Residue replacements in a minibinder for a DUF1033 family protein

The target is a DUF1033 family protein from Abyssicoccus albus.

Target sequence: MGYQICIIKSDFEGWFLFDDWKDYIIHSTEVISDMDRFIDIYQSLYTQYSKCRNQIKIGEYDILSMSNPKEVTYCESCEEDLQIYYSFIILKDNDVCNSPVNLSGII

Starting binder sequence: GPSEKYIIVAEKIADVIEKALKEGKSPESIQEILNSMLKDYGEKVTRVIKKLIAKLLQERGWSYKELAKILLKKN

Predicted starting complex, target first:
């Protein structure tokens, strides 16, 4: 029994979980069965992605979402720039789930 | 950020959603109302408006967990 960490890059915070959210995955870990290894991997990814993103929040399912106000993408149909978010979504058996560990000490 | 025209639309819809929440309507019933009001927008614009609705209702004191049940999926 194990967990995966999926990172999405999108114009919405990951906890919205729009039904096409998997189309925005830019990185997905192997299945992680060892929780010490889960902590190390999560922390390493957090350190990597938070270097340039100072707007950080956790929402439903312990989904972490990070943004930088300068990282935007133009939406032609909206006729405006949309904020880019990087979100960490935790899966168990391909289903979104809460973190198996307390994230407060990692973040 | 989002254009003023979508903020105005989001404010009108937020008022309708908040009234339904105060009346005790189910998340499923409120989701149907939301989907009906947004049916003529494209997917990207719909997401922009939904995000604005969430922000407006959070500012009025509604929890994000409550709002996520209404705003998740089904166009």
């Amino acid at each position: 029994m194990g967990y995966q960490i999926c990172i999405i890059k999108s114009d919405f915070e990951g906890w919205f979980l729009f039904d096409d959210w998997k189309d925005y995955i830019i990185h997905s870990t192997e299945v992680i069965s060892d929780m010490d290894r889960f902590i190390d991997i999560y922390q390493s990814l957090y350190t990597q992605y938070s270097k340039c993103r100072n707007q950080i929040k956790i929402g439903e399912y312990d989904i972490l979402s990070m943004s930088n106000p300068k990282e935007v993408t133009y939406c032609e149909s909206c006729e405006e720039d949309l904020q880019i978010y990087y979100s960490f979504i935790i899966l168990k058996d391909n289903d979104v789930c809460n973190s198996p560990v307390n994230l407060s000490g990692i973040i | 950020g989002p254009s003023e025209k979508y903020i105005i639309v989001a404010e009108k819809i937020a008022d309708v959603i908040e009234k339904a929440l105060k009346e005790g309507k189910s998340p499923e019933s409120i989701q149907e109302i939301l989907n009906s009001m947004l049916k003529d927008y494209g997917e990207k614009v719909t997401r922009v408006i939904k995000k604005l609705i969430a922000k407006l209702l959070q500012e009025r004191g509604w929890s994000y967990k409550e709002l996520a049940k209404i705003l998740l999926k089904k166009n």

All structures and binding changes described here are computational predictions, not experimental observations.

Design 1. Binder Gly42 to His and Ala54 to Met greatly improve predicted binding relative to the starting design, the first incumbent. Gly42, in a loop, has no stable contact, whereas His42 rests against target Ser77 and hydrogen-bonds to it. On helix 3, Ala54 only grazes target Phe16, while the longer, nonpolar methionine packs against the ring. Either contact could contribute to the gain. Both replacements are carried forward in the new incumbent.

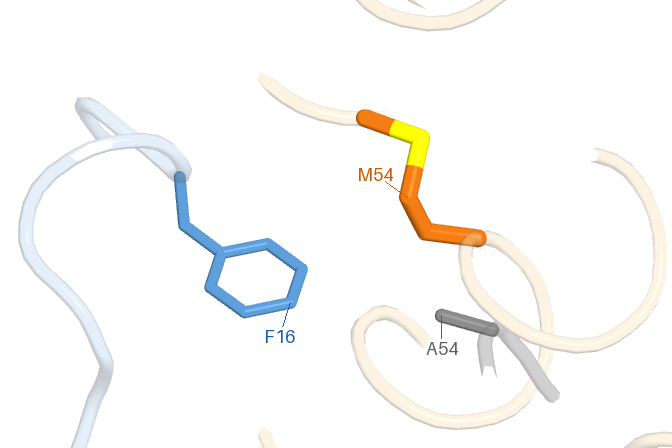
Binder Ala54 to Met beside target Phe16, with the old side chain in gray, the new one in orange and target residues in blue. Throughout, dashed lines are the polar contacts of just the one model drawn; the text follows the consensus of the predictions, so the two can differ.

Design 2. The combination of binder Gly24 to Lys, Val45 to Pro, Val48 to Pro and Leu72 to Asn sharply weakens predicted affinity. No reliable pose emerges. In the incumbent, Gly24 has no lasting contact, Val45 meets target Ser77 and Cys78, Val48 meets target Leu82, and Leu72 on helix 4 covers target Phe16 and Phe18. Two prolines together may distort helix 3, and polar asparagine probably suits the aromatic rings poorly.

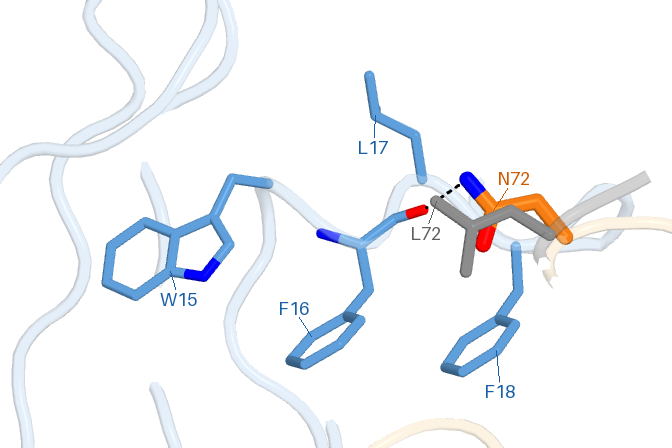
Binder Leu72 to Asn with target Trp15, Phe16, Leu17 and Phe18.

Design 3. A binder with Leu72 to Gln and Lys73 to Leu is set against the incumbent, and its modelled binding is far inferior. Gln72 gives up the packing on target Phe16 and Phe18. Loop residue 73, formerly just brushing target Asp19, takes over those rings, but the pose shifts and binder Lys74 loses its backbone hydrogen bond and packing with target Asp19. A leucine one position along appears to be no substitute for Leu72.

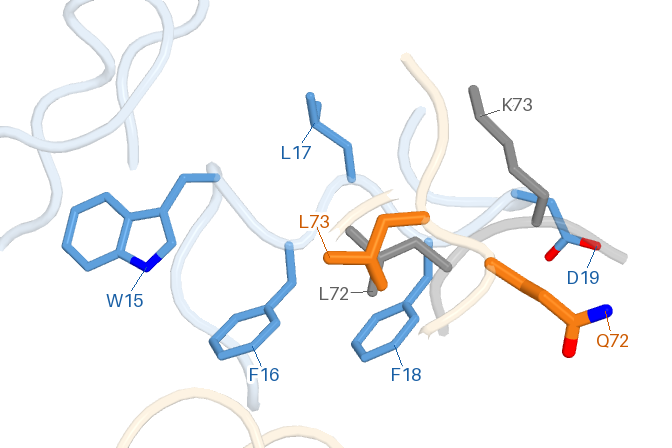
Binder Leu72 to Gln and Lys73 to Leu with target Phe16, Phe18 and Asp19.

Design 4. Introducing Lys51 to Ile, Leu52 to Val and Leu72 to Asn into the binder gives a decline in predicted binding. On helix 3, Ile51 keeps the packing on target Phe12, Phe16 and Phe18 but loses lysine's hydrogen bond to the target Asp11 backbone; position 52 stays out of contact. Asn72 trades aromatic packing for hydrogen bonds with the target backbone at Phe16 and Asp19, which may not repay the lost nonpolar cover.

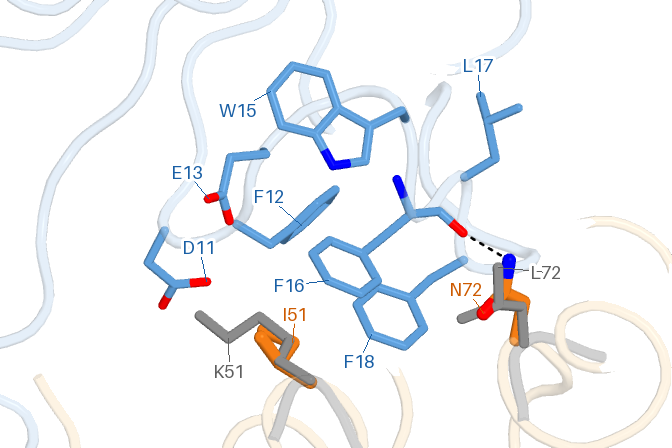
Binder Lys51 to Ile and Leu72 to Asn with target Asp11, Phe12, Phe16 and Phe18.

Design 5. Binder Lys50 to Arg and Lys73 to Asn, examined together, do not appreciably move predicted binding. Before and after, position 50 on helix 3 only skims target Phe18, and position 73 only skims target Asp19. Binder Lys74 loses its packing on that aspartate at little apparent cost. Such marginal sites seem to tolerate these polar exchanges, and the incumbent is retained.

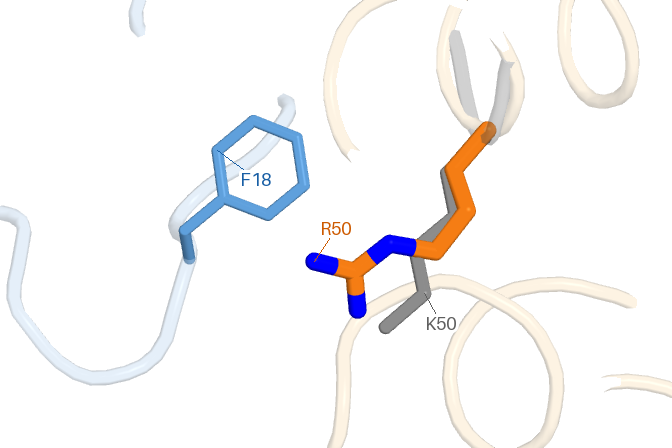
Binder Lys50 to Arg beside target Phe18.

Design 6. With binder Gly1 to Ala, Pro2 to Met, Arg47 to Glu and Leu71 to Met, computed binding deteriorates severely. The complex cannot be modelled with confidence. In the incumbent, Gly1 is free, Pro2 lies on target Leu82, and Leu71 grazes target Phe18. Arg47, on helix 3, packs on target Phe18 and forms a salt bridge with target Asp20. Glutamate would turn that attraction into repulsion, a plausible part of the loss.

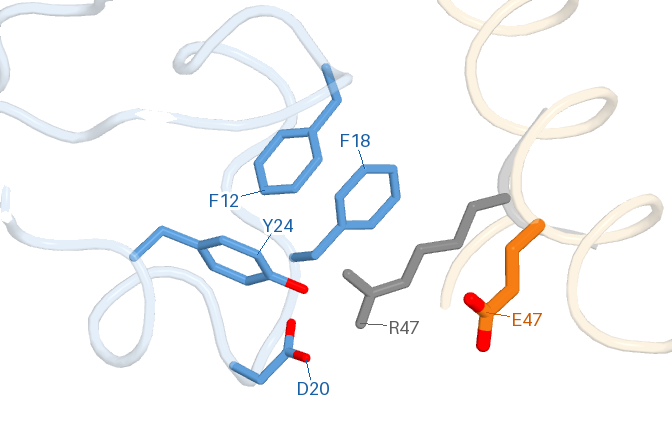
Binder Arg47 to Glu with target Phe12, Phe18, Asp20 and Tyr24.

Design 7. The set of binder His42 to Phe, Lys44 to Ala and Lys74 to Pro greatly weakens expected affinity. Phe42 still rests on target Ser77, but its ring cannot supply histidine's hydrogen bond. On helix 3, Lys44 packs against target Cys75, which the short alanine scarcely reaches. Loop residue Pro74 stays against target Asp19 without the backbone hydrogen bond. Each replacement removes an interaction, so their shares are unresolved.

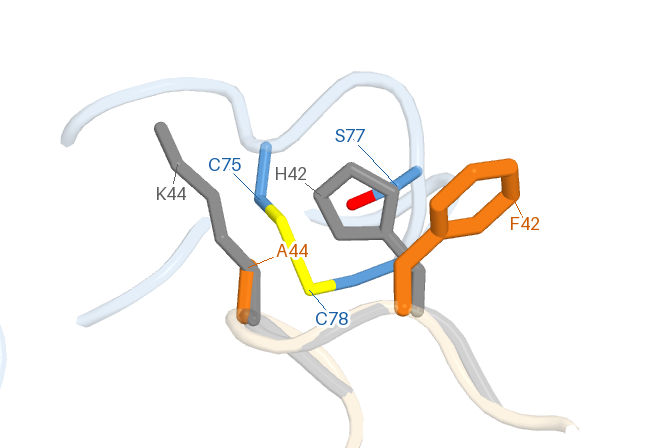
Binder Lys44 to Ala and His42 to Phe with target Cys75, Ser77 and Cys78.

Design 8. Compared with the incumbent, a binder carrying Tyr6 to Met, Lys51 to Ala, Leu71 to Met and Lys74 to Met is inferior in predicted binding. Met6, on helix 1, packs on target Cys78 and Glu80, which tyrosine only brushes. Met74 reaches target Phe18 and Asp20, and position 71 remains marginal. Ala51, however, keeps only target Phe16, losing Asp11, Phe12 and Phe18, and binder Lys5 loses its salt bridge to target Glu79. These losses may outweigh the added packing.

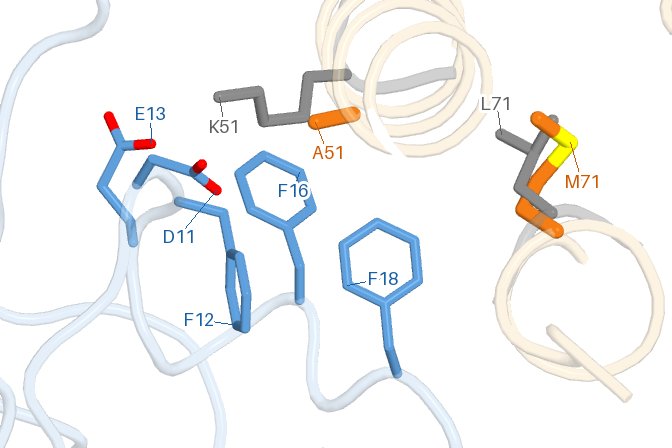
Binder Lys51 to Ala and Leu71 to Met with target Asp11, Phe12, Phe16 and Phe18.

Design 9. Introducing binder Tyr6 to Leu, Lys44 to Ile, Arg47 to Lys and Leu71 to Asn produces a decline in modelled binding. Leu6 engages target Cys78 and Glu80, position 44 moves from target Cys75 to Ser77, and Asn71 drops out of contact. Lys47 keeps the positive charge yet holds neither target Phe18 nor Asp20, which suggests that arginine's reach and flat guanidinium group matter. Binder Lys5, His42 and Lys51 also lose polar contacts.

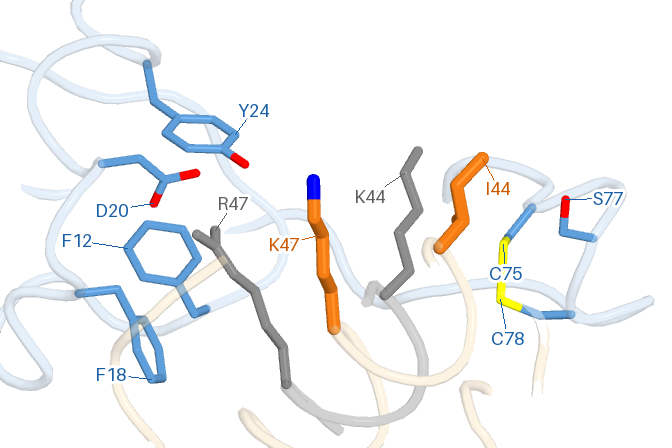
Binder Lys44 to Ile and Arg47 to Lys with target Phe18, Asp20, Cys75 and Ser77.

Design 10. Taken together, binder Gly1 to Asn, Tyr6 to Ile and Lys50 to Leu strongly impair predicted binding. Asn1 now grazes target Glu80, Ile6 loses tyrosine's faint contacts with target Ser77, Cys78 and Glu80, and position 50 still only skims target Phe18. Elsewhere, binder Lys5 parts from target Glu79 and binder Tyr64 from target Tyr61. The small changes at the replaced sites do not explain so large a loss.

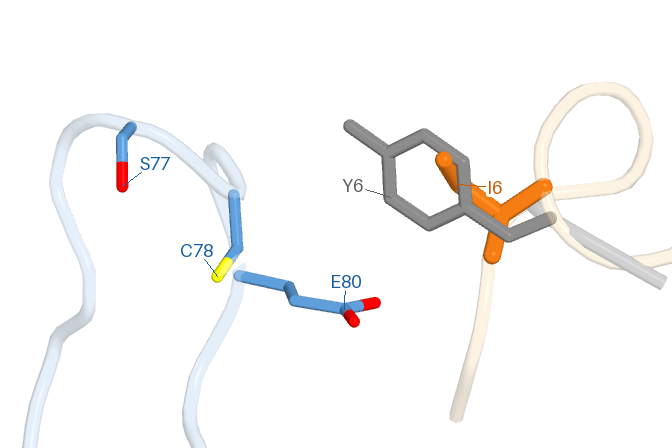
Binder Tyr6 to Ile with target Ser77, Cys78 and Glu80.

Design 11. For binder Pro2 to Ala, His42 to Asp and Tyr64 to Leu, predicted binding deteriorates sharply relative to the incumbent. Position 2 moves from target Leu82 to Glu80, and Asp42 hydrogen-bonds to target Ser77 without packing on it. Tyr64, on helix 4, lies against target Glu60 and Tyr61 and hydrogen-bonds to the target Trp15 backbone. Leucine, lacking both ring and hydroxyl, retains only the Glu60 contact, probably contributing to the decline.

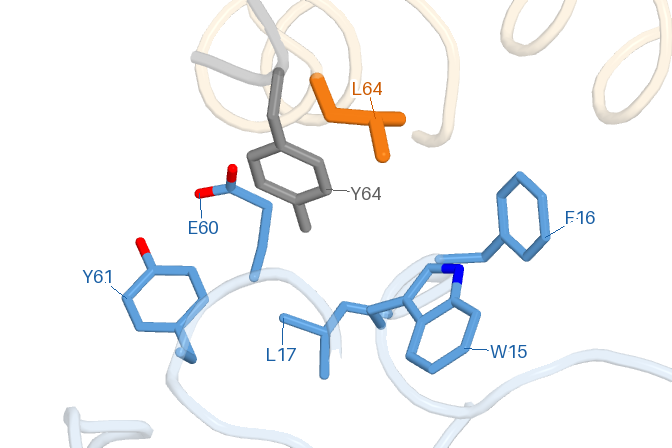
Binder Tyr64 to Leu with target Trp15, Glu60 and Tyr61.

Design 12. Combining binder Arg47 to Glu, Lys51 to Ile, Tyr64 to Ala and Leu72 to Lys severely weakens computed affinity. With no dependable pose, only the incumbent's contacts can be interpreted. The replacements would put a like charge near target Asp20, remove the side-chain hydrogen bonds to target Asp11 and Trp15, and exchange the leucine on target Phe16 and Phe18 for a charged residue. Several anchors may therefore fail at once.

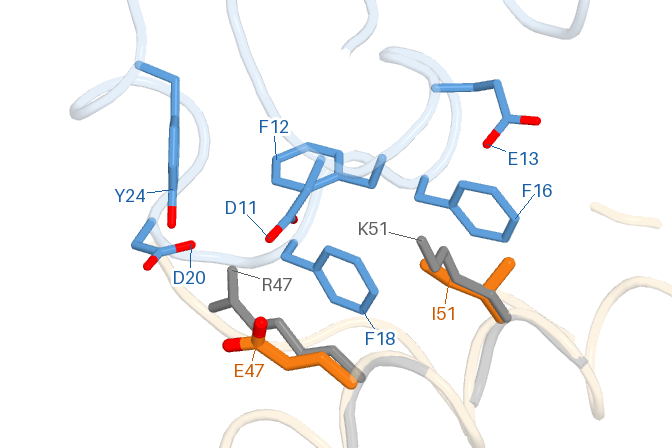
Binder Lys51 to Ile and Arg47 to Glu, overlaid on the earlier design's pose, with target Asp11, Phe16, Phe18 and Asp20.

Design 13. The binder with Leu72 to Lys and Lys73 to Arg is set against the incumbent and proves far inferior in predicted binding. Lys72 leaves target Phe16 and Phe18 and makes a backbone-to-backbone hydrogen bond with target Asp19, while binder Lys74 loses its hold on that residue. Position 73 remains peripheral. As in design 4, backbone bonding does not seem to compensate for leucine's packing.

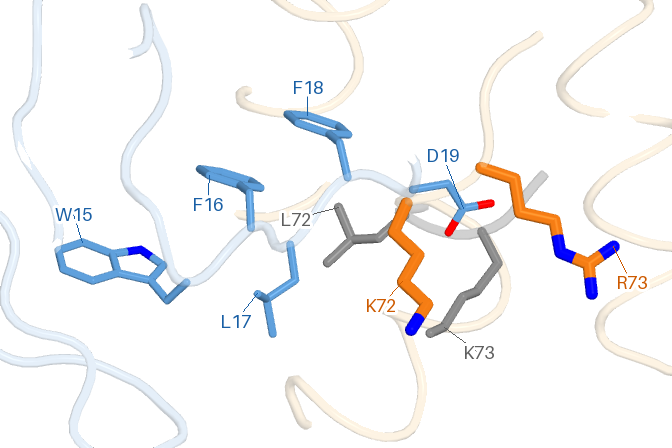
Binder Leu72 to Lys and Lys73 to Arg with target Phe16, Phe18 and Asp19.

Design 14. Introducing binder Val48 to Ser, Lys50 to Arg and Tyr64 to Lys brings a large decline in expected binding. The binder's placement becomes uncertain. Serine would offer target Leu82 little nonpolar surface, and lysine lacks the ring that lies against target Glu60 and Tyr61. Because Arg50 is tolerated in design 5, the other two replacements are the likelier causes.

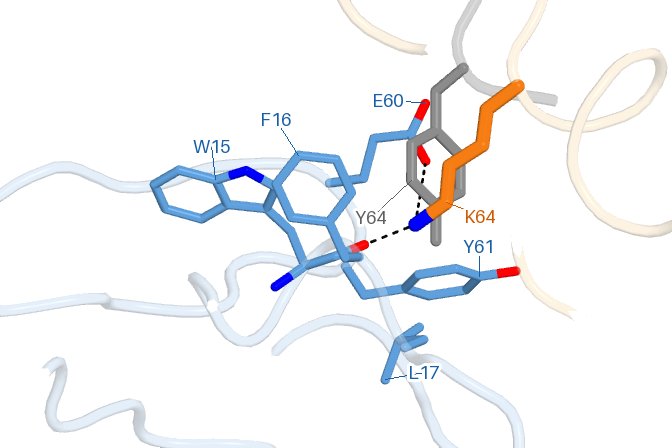
Binder Tyr64 to Lys with target Trp15, Glu60 and Tyr61.

Design 15. Binder Tyr6 to His, Val45 to Pro and Lys69 to Glu, examined together, improve predicted binding. His6 turns tyrosine's glancing contacts into packing on target Cys78 and a hydrogen bond to target Glu80. Pro45 preserves valine's packing on target Ser77 and Cys78, perhaps because proline is readily accommodated near the start of a helix. Position 69, on helix 4, stays out of contact. Binder Lys44 gains packing on target Asp11, while binder His42 loses its hydrogen bond to target Ser77, which thus appears dispensable. All three replacements enter the incumbent.

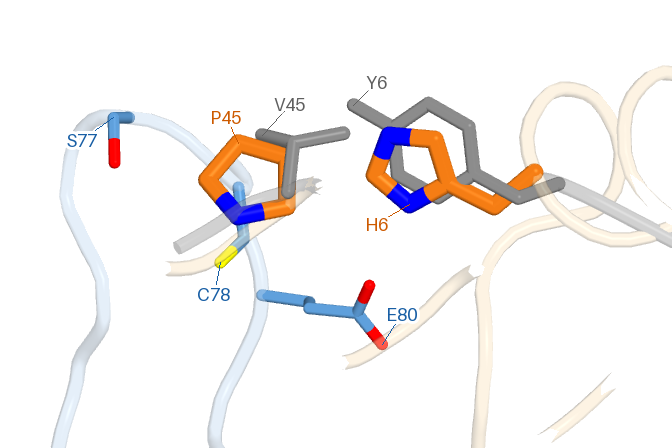
Binder Val45 to Pro and Tyr6 to His with target Ser77, Cys78 and Glu80.

Design 16. With binder Pro2 to Ala, His6 to Glu and Lys73 to Gln, modelled binding deteriorates greatly relative to the new incumbent. No trustworthy pose is obtained. Pro2 and Lys73 have only faint contacts to lose, with target Glu80 and Asp19 respectively. His6, in contrast, hydrogen-bonds to target Glu80, and a glutamate in its place would probably repel that acidic partner.

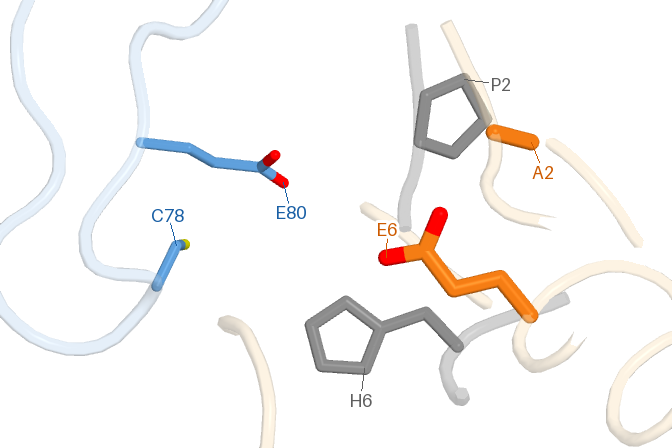
Binder His6 to Glu and Pro2 to Ala with target Cys78 and Glu80.

Design 17. The combination of binder Glu43 to Ala, Lys44 to Arg and Pro45 to Ala weakens predicted affinity. On helix 3, Ala43 removes a negative charge near target Asp20, which would ordinarily help. Arg44 retains the contact with target Cys75 and the salt bridge to target Asp11 but no longer packs on the aspartate. Ala45 keeps target Cys78 and loses Ser77. Reduced packing may matter, although contacts gained elsewhere leave the result only partly explained.

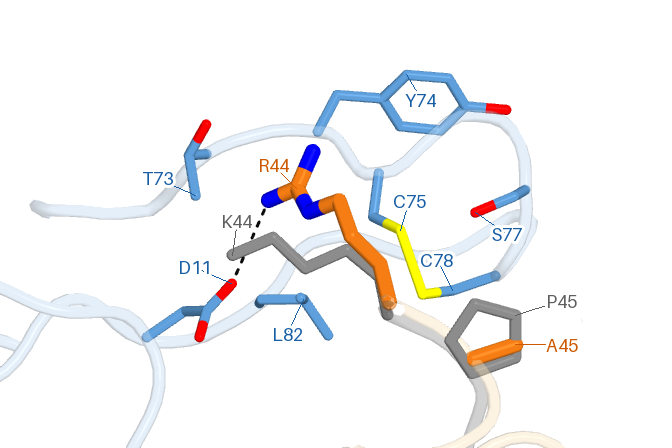
Binder Lys44 to Arg and Pro45 to Ala with target Asp11, Cys75, Ser77 and Cys78.

Design 18. Set against the incumbent, a binder with Leu71 to His, Leu72 to Met and Lys73 to Arg shows far inferior computed binding. His71 loses a slight contact with target Phe18, and Arg73 stays at the fringe of target Asp19. Met72, although nonpolar, settles on target Leu17 instead of Phe16 and Phe18. Leucine's branched shape may therefore matter at position 72 as well as its hydrophobicity.

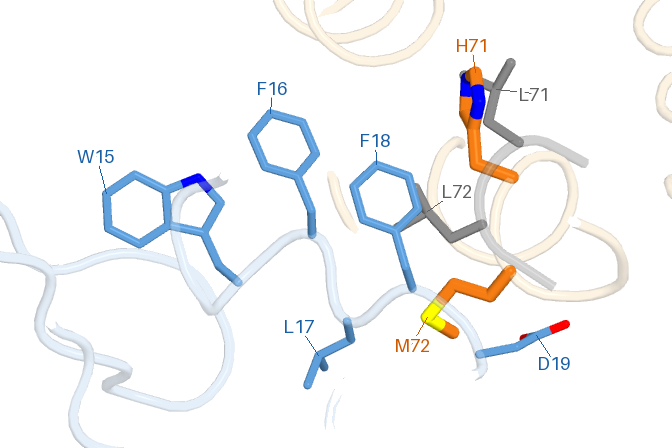
Binder Leu72 to Met and Leu71 to His with target Phe16, Leu17 and Phe18.

Design 19. Introducing binder Gly24 to Lys, Val48 to Ile, Lys51 to Val and Ala68 to Ser gives an improvement in predicted binding. In the incumbent, Val48 only brushes target Cys78, Glu80 and Leu82; isoleucine, one carbon larger, packs on Cys78 and Leu82. Val51 gives up target Asp11 and Phe12 but still covers Phe16 and Phe18. Positions 24 and 68 remain out of contact. Binder Lys44 gains packing on target Cys78 and Leu82, and binder Tyr64 on target Trp15. A closer nonpolar fit is a plausible reason, though no replacement is tested alone. All four are kept.

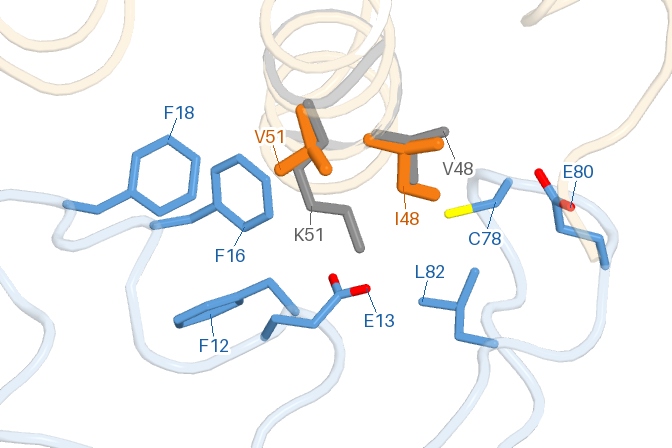
Binder Lys51 to Val and Val48 to Ile with target Phe16, Phe18, Cys78 and Leu82.

Design 19, which also carries the replacements from designs 1 and 15, is the best overall. Its interface is modelled with confidence, and its predicted binding is far better than that of the starting design.

Final binder sequence: GPSEKHIIVAEKIADVIEKALKEKKSPESIQEILNSMLKDYHEKPTRIIKVLIMKLLQERGWSYKELSEILLKKN

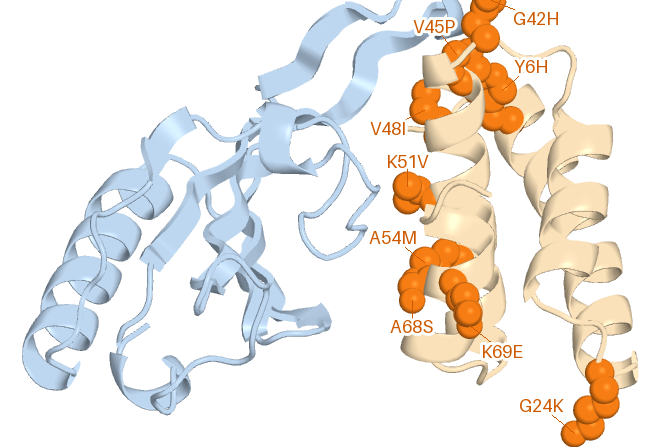
The final complex, with the target in pale blue, the binder in pale orange and side chains that differ from the start as orange spheres.

The predictions favor nonpolar cover for target Phe16 and Phe18. Binder Leu72 and Val51 lie on both rings, and Met54 adds to the cover of Phe16. They also favor two binder residues that combine packing with polar bonds: Arg47, which in the final design meets target Phe18, Asp20 and Tyr24, and Tyr64, which meets target Trp15, Glu60 and Tyr61. Along the target segment from Cys75 to Leu82, the preferred binder residues are a branched hydrophobe at 48 (isoleucine), a compact one at 45 (proline), histidines at 6 and 42, and a lysine at 44 that also pairs with target Asp11.

Because replacements are always tested in groups, these preferences are inferences. Still, every design that replaces binder Lys44, Arg47, Tyr64 or Leu72 is predicted to bind less well, even when the exchange is conservative. The predictions particularly disfavor acidic residues at binder positions 6 and 47, which face target carboxylates, proline or serine at 48, and polar or charged side chains at 72.